# Antibody contacts with emfourin

The target was the protealysin inhibitor emfourin, from an unclassified Frankia.

Target sequence: MRVELERSGGFAGLTLRAVLDTDQLPPDQARKTEAALNTIRWDDQPPSPKGADYYQYQLTVTDPTGRQRSTTLYEPQIPTTLRPLLHQLVARGQLSS

Starting antibody Fv, numbered sequentially along each chain: VH: EVHLVESGGALVKPGGSLKLSCAASGFTFSGHFMSWVRQTPDKRLEWVATISAGGIEIYYPDSVKGQFTISRDNAKNTLYLQMSSLKSEDTAMYYCSILRPSGLSYWGQGTSVTVSS VL: DVLMTQTPLSLPVSLGDQASISCKSSQSLVNSKGNNFLEWYLQKPGQSPKLLVYKASNRASGVPDRFSGSGSGTDFTLKISRVEAEDLGTYYCFQILQEPMAFGGGTKLEIK

In silico complex, binder last:
Amino acid sequence: MRVELERSGGFAGLTLRAVLDTDQLPPDQARKTEAALNTIRWDDQPPSPKGADYYQYQLTVTDPTGRQRSTTLYEPQIPTTLRPLLHQLVARGQLSS
Amino acid sequence: EVHLVESGGALVKPGGSLKLSCAASGFTFSGHFMSWVRQTPDKRLEWVATISAGGIEIYYPDSVKGQFTISRDNAKNTLYLQMSSLKSEDTAMYYCSILRPSGLSYWGQGTSVTVSS
Amino acid sequence: DVLMTQTPLSLPVSLGDQASISCKSSQSLVNSKGNNFLEWYLQKPGQSPKLLVYKASNRASGVPDRFSGSGSGTDFTLKISRVEAEDLGTYYCFQILQEPMAFGGGTKLEIK
């Protein structure tokens, strides 16, 4: 599956964009990534938190059939199980101003 | 009403380690990016670390990467800076600050670190 | 890395003078929305730095209107229309757009 990240918000207004294909991961890492993504409530857009300068993470997953799921999460809404994936995506990411 | 108090600065020998703390009050600590900034004896200011509100994302300049570790405990409203392998060029006043789109809007009074043989 | 160059390094003035401080960056500090992520700080003797101006031209709360920031892209200026004794100290520019974030070297405002 193809995982796309757009990170925005925070203090400087830069957008980070990253892409990861789980077919390019070691099998164990791919399974952990897919399991973590399945914990997300993809059809439930959580409300924006108030009074804070959070990063906003937009995740889009495209399965092998071409179906897409998308959600937007603010930093406190990120499950702990997704943190390794986010770190990997951010490390691959490209900033735009 | 915003209050930041740094502590843990000391005189240490080269190669030593030190952990700084910043106690925060008067704002929603868990909702803000926090930074450490140092001022060397020549009065230059240097950004040394930033941590996102939830602690997921952390930034360092190359000059301290691998040497310093920023962390936070949102339950205790406390920011930390773990310093290791200290060198004479790490001698500075260390400030914590709130990083906002409007800049480093509040600063503590600083804690002094001296690295000397 | 973005280089931040402040001029002059020292600025001797008489009280009541206008003062002008320059900050130049090696890369643009404007984002896609047209905001310039350049800030000015004053550190008075014996005190922590304090924010004066953010996004190049916005005065922070409580900052007198004799302070004005201007500029865009790579060239920025802080002006003080009438210097008062409380304005003495060291001024720093700071950029938060490009990683690593960086301060200028400082400009010391002092009495002739």
């Amino acid at each position: 599956m193809r995982v796309e990240l757009e990170r925005s918000g925070g203090f400087a207004g830069l957008t980070l964009r990253a892409v990861l294909d789980t077919d390019q991961l070691p099998p164990d890492q791919a399974r952990k990534t897919e399991a973590a993504l399945n914990t997300i409530r993809w059809d439930d857009q959580p409300p924006s938190p108030k009074g804070a300068d959070y990063y906003q993470y937009q995740l889009t997953v495209t399965d092998p059939t071409g179906r897409q799921r998308s959600t937007t999460l603010y930093e406190p809404q990120i499950p702990t199980t997704l943190r390794p994936l986010l770190h990997q995506l951010v490390a691959r990411g490209q900033l735009s101003s | 009403e915003v209050h930041l108090v740094e502590s843990g600065g000391a005189l240490v020998k080269p190669g030593g380690s030190l952990k700084l703390s910043c106690a925060a009050s008067g704002f929603t600590f868990s909702g803000h990016f926090m930074s450490w900034v140092r001022q060397t004896p020549d009065k230059r200011l240097e950004w040394v670390a930033t941590i996102s509100a939830g602690g997921i994302e952390i930034y360092y300049p190359d000059s301290v990467k691998g040497q310093f570790t920023i962390s936070r405990d949102n339950a205790k409203n406390t920011l930390y800076l773990q310093m290791s392998s200290l060198k004479s060029e790490d001698t500075a006043m260390y400030y914590c600050s709130i990083l906002r789109p409007s800049g480093l809007s509040y600063w503590g009074q600083g804690t002094s670190v001296t690295v000397s043989s | 890395d973005v280089l931040m160059t402040q001029t002059p390094l020292s600025l001797p003035v008489s009280l009541g003078d206008q003062a002008s401080i320059s900050c130049k960056s090696s890369q643009s500090l404007v984002n896609s929305k047209g905001n310039n992520f350049l800030e000015w700080y004053l550190q008075k003797p014996g005190q922590s730095p304090k924010l004066l101006v953010y996004k190049a031209s916005n005065r922070a709360s409580g900052v007198p209107d004799r302070f004005s920031g201007s500029g865009s892209g790579t060239d920025f200026t802080l002006k003080i229309s009438r210097v008062e004794a409380e304005d003495l100290g060291t001024y720093y520019c700071f950029q938060i757009l490009q990683e690593p974030m960086a301060f200028g070297g400082g400009t010391k405002l002092e009495i002739k």

All structures and binding effects here are computed, and only experiments could confirm them.

## Heavy-chain CDR-H2 and its surroundings

The first mutant was heavy-chain S52R+G54R. S52 lay against target Y55 and hydrogen-bonded to E75, while the G54 backbone bonded to target E75 and R83. Predicted affinity was far lower than for the starting design, which remained the reference. No reliable pose emerged; two arginines may have been too bulky for this closely fitted loop.

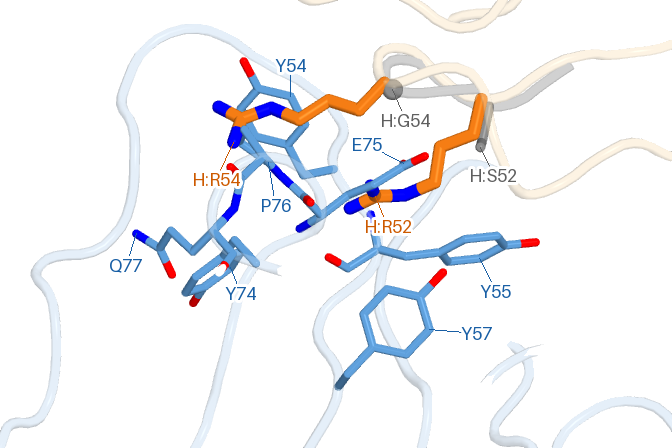
Heavy-chain S52R+G54R laid onto the earlier pose near target Y55 and E75, with old side chains gray, new ones orange and target residues blue. Throughout, dashed lines are the polar contacts of just the one model drawn; some don't hold up in repeat predictions, and the text doesn't count them.

In heavy-chain S30D+I56E, S30 had only grazed target Y54, whereas I56 had nestled against target E75, I78 and R83, with backbone hydrogen bonds to E75 and H87. Computed binding went down sharply. The pose shifted, leaving E56 against H87 alone and D30 brushing R83. A carboxylate probably suited this partly hydrophobic site beside E75 poorly.

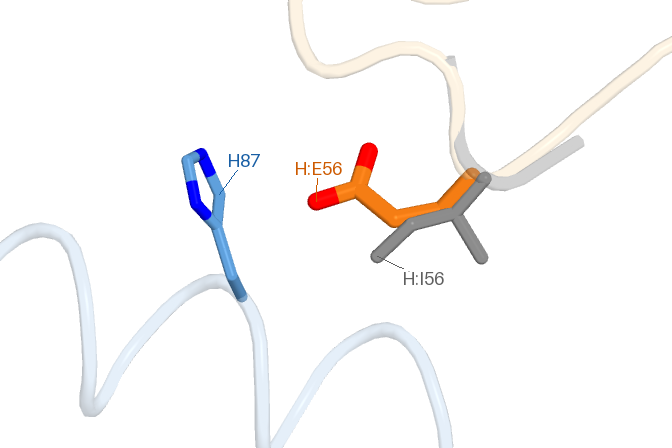
Heavy-chain I56E by target H87, with the old binder laid onto the new pose.

Next came heavy-chain Y59G + light-chain L97I. Y59 had hydrogen-bonded to target R7 and Y55, and L97 had touched target L14. Predicted affinity was essentially unchanged, so the reference stayed. I97 still met L14, but G59 made no lasting contact, suggesting that the tyrosine was dispensable.

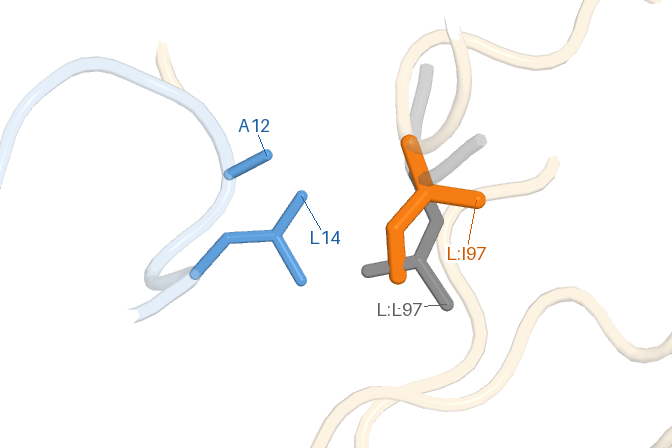
Light-chain L97I near target A12 and L14.

## Around target F11

Heavy-chain S30F+F33V replaced the peripheral serine and a ring that rested on target G10, F11 and Y55. The pair was predicted to weaken binding greatly. The pose was uncertain, though losing the aromatic contact at 33 was a plausible cause.

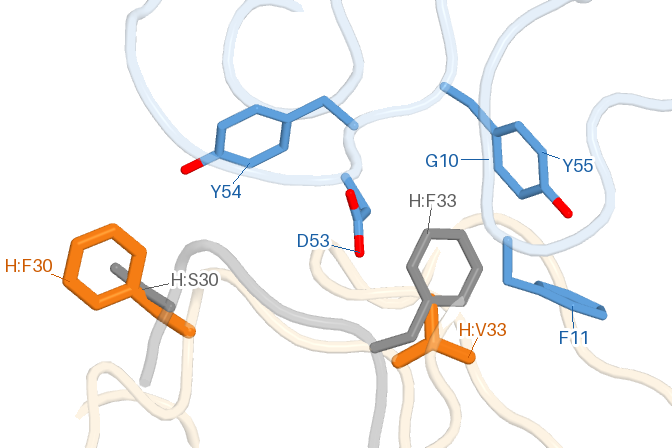
Heavy-chain S30F+F33V near target F11, Y54 and Y55.

Heavy-chain L99F+P101L altered two CDR-H3 residues touching target F11, with P101 also meeting D53. The modelled interaction got much weaker, with no trustworthy pose. Removing proline may have loosened the loop, or the larger side chains may have crowded F11.

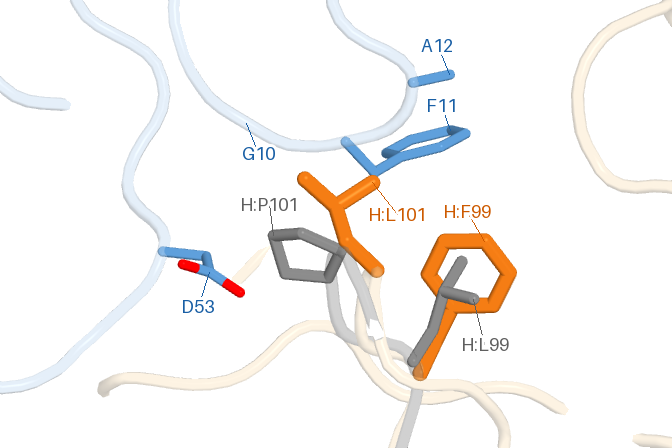
Heavy-chain L99F+P101L near target F11 and D53.

Heavy-chain Y59D+L99F changed the tyrosine bonded to target R7 and Y55, and the leucine on F11. Computed binding went down. F99 still met F11, while D59 found no stable partner. Since glycine had seemed tolerable at 59, the added charge or the bulk at 99 was a likelier cause than losing tyrosine.

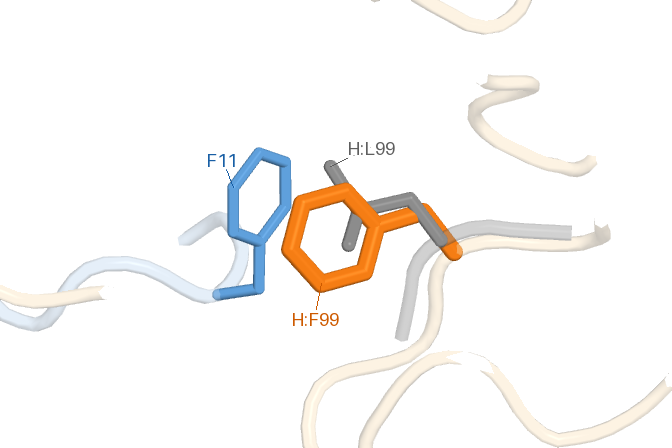
Heavy-chain L99F beside target F11.

## The heavy-chain loops along target D53 and E75

Heavy-chain G31N+G54Q put side chains on two glycines whose backbones bonded to the target, G31 to D53 and G54 to E75 and R83. Predicted affinity was higher, and this mutant became the reference. Those bonds survived, while N31 added contact with target A52 and a hydrogen bond to Y54, and Q54 settled against E75 and P76. Heavy-chain H32 also gained a bond to target D53, although light-chain I96 left F11. Neutral amides apparently extended the interface without disturbing its backbone bonds.

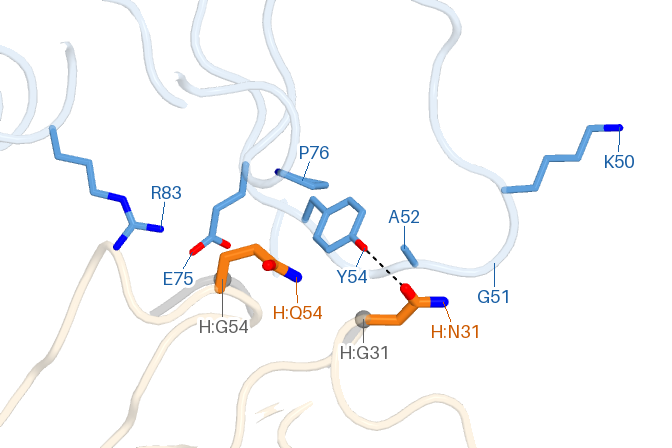
Heavy-chain G31N+G54Q near target A52, Y54, E75 and P76.

Heavy-chain S52T+I56F changed the serine bonded to target E75 and the isoleucine against E75, I78 and R83. The modelled interaction got stronger, and both changes were carried forward. T52 kept the hydrogen bond and touched Y55. F56 retained the old contacts and also packed against target Y57, L86 and H87. The ring probably filled this pocket better, though threonine may have shared the credit.

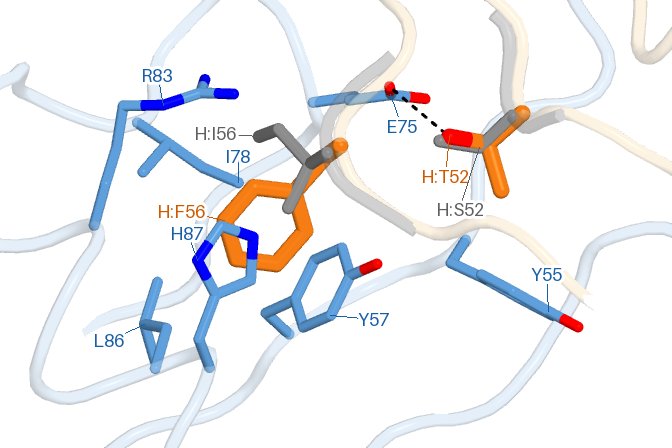
Heavy-chain S52T+I56F among target Y55, Y57, E75, I78, R83, L86 and H87.

## Target F11 and the neighbouring rim

Heavy-chain Y59H+L99R revisited the tyrosine bonded to target R7 and Y55, and the leucine on F11. The combination was predicted to strengthen binding and became the reference. H59 only skimmed R7, R99 lay against F11, and light-chain F37 regained contact with target A12. Arginine's long aliphatic stem can cover a ring, but these contacts did not clearly explain the gain.

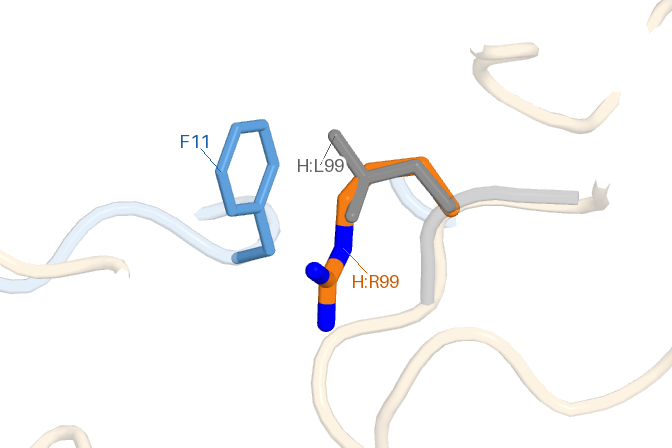
Heavy-chain L99R beside target F11.

In heavy-chain A53F + light-chain L97W, the alanine had touched target Y54 and bonded to E75 through its backbone, and the leucine had covered target G13 and L14. Computed binding fell steeply. F53 added contact with target D53, and W97 traded G13 for target S97. Heavy-chain N31 lost its hold on target A52, D53 and Y54, perhaps displaced by the new ring at 53.

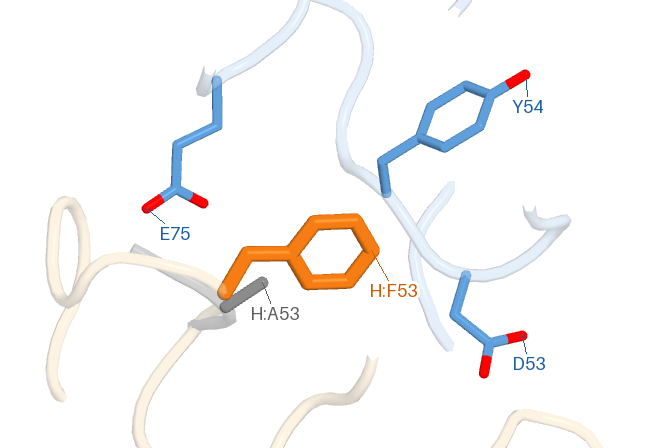
Heavy-chain A53F near target D53, Y54 and E75.

Heavy-chain R99V + light-chain S32L changed residues touching target F11 and S97, respectively. Predicted affinity was lower. L32 still met S97, but V99 had no consistent contact, and light-chain F37 left target A12. Valine was probably too short to reach F11.

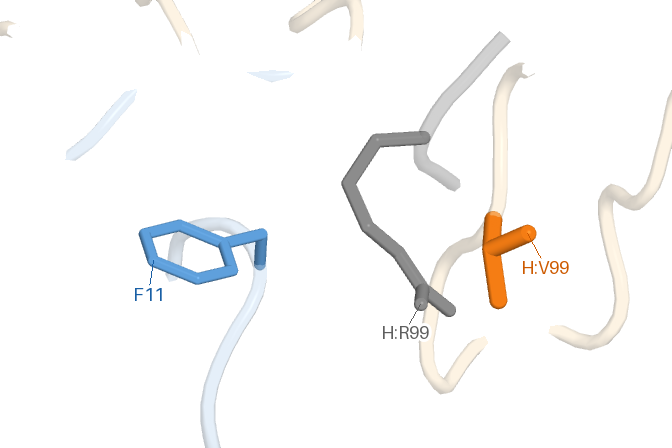
Heavy-chain R99V near target F11.

Heavy-chain F33V + light-chain S32F replaced the ring spanning target F11 and Y55, and the serine by target S97. The modelled interaction got weaker. V33 reached only F11, F32 grazed target G13 and T15, and heavy-chain N31 and H32 lost their bonds to D53. Both mutants containing F33V had fared poorly, consistent with a need for the ring.

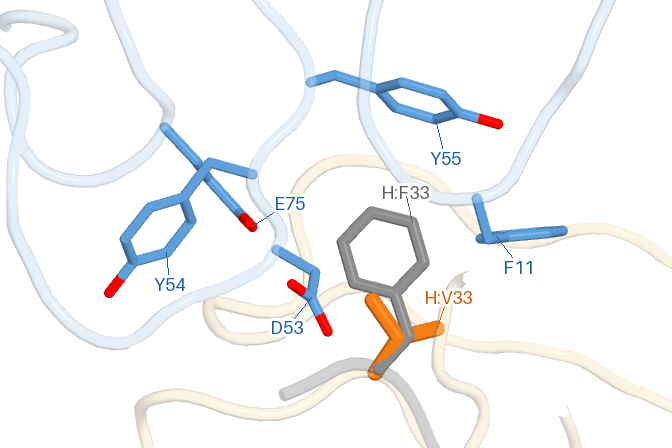
Heavy-chain F33V near target F11, D53 and Y55.

## Polar contacts near target R7 and Y54

Heavy-chain E57D + light-chain L97D altered the leucine on target G13 and L14, and a glutamate that formed a salt bridge with target R7, bonded to Y57 and touched Y55 and V90. Predicted affinity was much lower. D57 kept all but V90, whereas D97 scarcely reached L14, and light-chain N31 lost its bond to the G13 backbone. Putting charge against hydrophobic L14 seemed the larger problem.

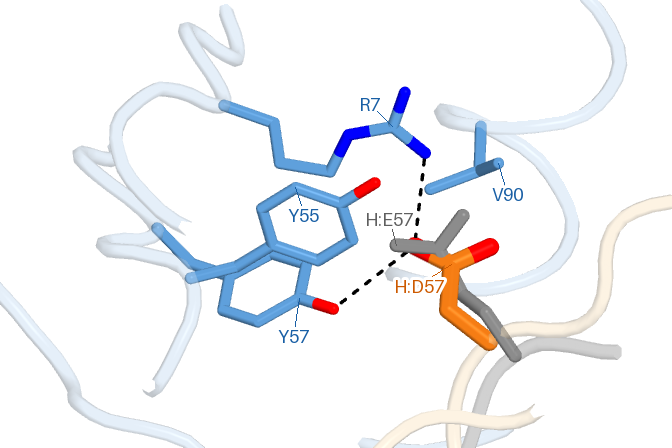
Heavy-chain E57D near target R7, Y55, Y57 and V90.

In heavy-chain N31W+R99L, the asparagine had engaged target A52, D53 and Y54, and the arginine F11. Computed binding held about level, and the reference was kept. W31 lost the Y54 hydrogen bond but spread over target P49, G51 and A52, while L99 still touched F11. The added surface may have offset the lost bond.

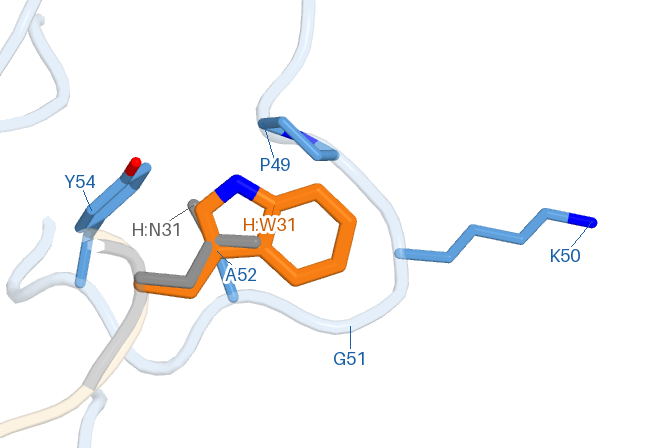
Heavy-chain N31W near target P49, G51, A52 and Y54.

## The target's I78 pocket and L14 patch

Heavy-chain F56Y + light-chain L97V changed the ring in the pocket around target I78 and the leucine on target G13 and L14. The pair was predicted to weaken binding severely. Y56 kept its contacts and even added bonds to the R83 and H87 backbones. V97 touched only L14, and light-chain N31 and F37 also lost G13. Either that loss or the cost of burying a hydroxyl could have outweighed the new bonds.

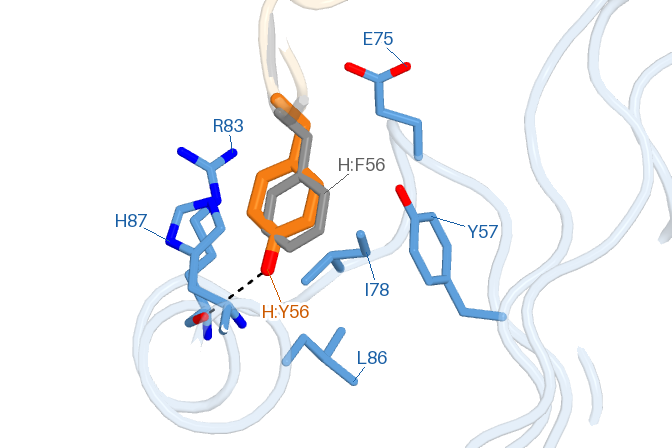
Heavy-chain F56Y among target Y57, I78, R83, L86 and H87.

Heavy-chain F56V + light-chain L97K replaced the same pocket-filling ring and L14-facing leucine. Computed binding went down. V56 no longer packed against target R83, L86 or H87, K97 just brushed target L14 and S97, and the light chain again lost G13. An underfilled pocket and a charge near L14 could both have contributed.

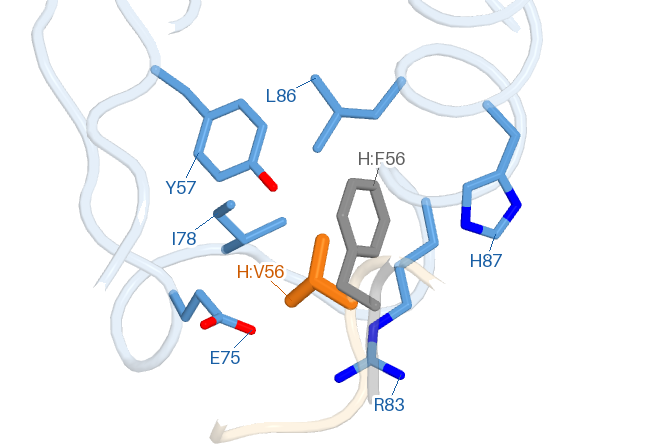
Heavy-chain F56V among target Y57, E75, I78, R83, L86 and H87.

## What emfourin wants from a binder

The best design carried heavy-chain G31N+S52T+G54Q+I56F+Y59H+L99R and the original light chain. Its predicted affinity was far higher than at the start, with a confidently modelled interface.

Its sequence: VH: EVHLVESGGALVKPGGSLKLSCAASGFTFSNHFMSWVRQTPDKRLEWVATITAQGFEIHYPDSVKGQFTISRDNAKNTLYLQMSSLKSEDTAMYYCSIRRPSGLSYWGQGTSVTVSS VL: DVLMTQTPLSLPVSLGDQASISCKSSQSLVNSKGNNFLEWYLQKPGQSPKLLVYKASNRASGVPDRFSGSGSGTDFTLKISRVEAEDLGTYYCFQILQEPMAFGGGTKLEIK

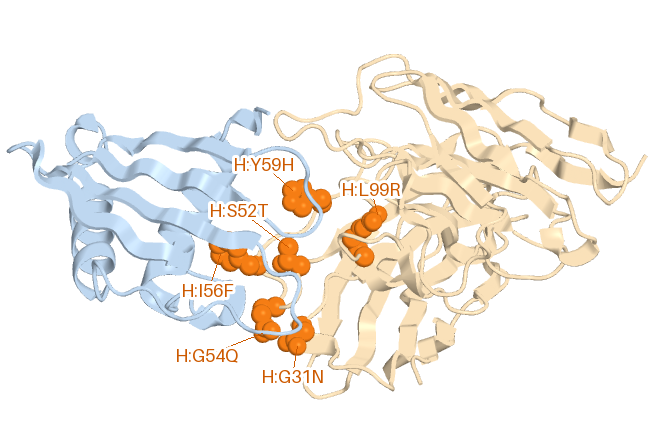
The final complex, with the target pale blue, the binder pale orange and changed side chains as orange spheres.

Because changes came in pairs, individual preferences remain inferences. In the heavy chain, the predictions favor a CDR-H2 that keeps its backbone bonds to target E75, with a small hydroxyl side chain at 52, alanine at 53, glutamine at 54 and phenylalanine in the pocket at 56. E57 supplies the salt bridge to target R7, while 59 needs little direct contact. Target F11 is best covered by heavy-chain F33, P101 and arginine or leucine at 99. Target D53 pairs with heavy-chain H32, R100 and the backbone at 31, where asparagine or tryptophan fits.

In the light chain, the predictions favor leucine, or perhaps isoleucine, at 97 against target L14, with the neighbouring contacts to G13 intact. They argue against charge at light-chain 97 or heavy-chain 56, bulk at heavy-chain 52 and 53, and valine at heavy-chain 33, 56 or 99.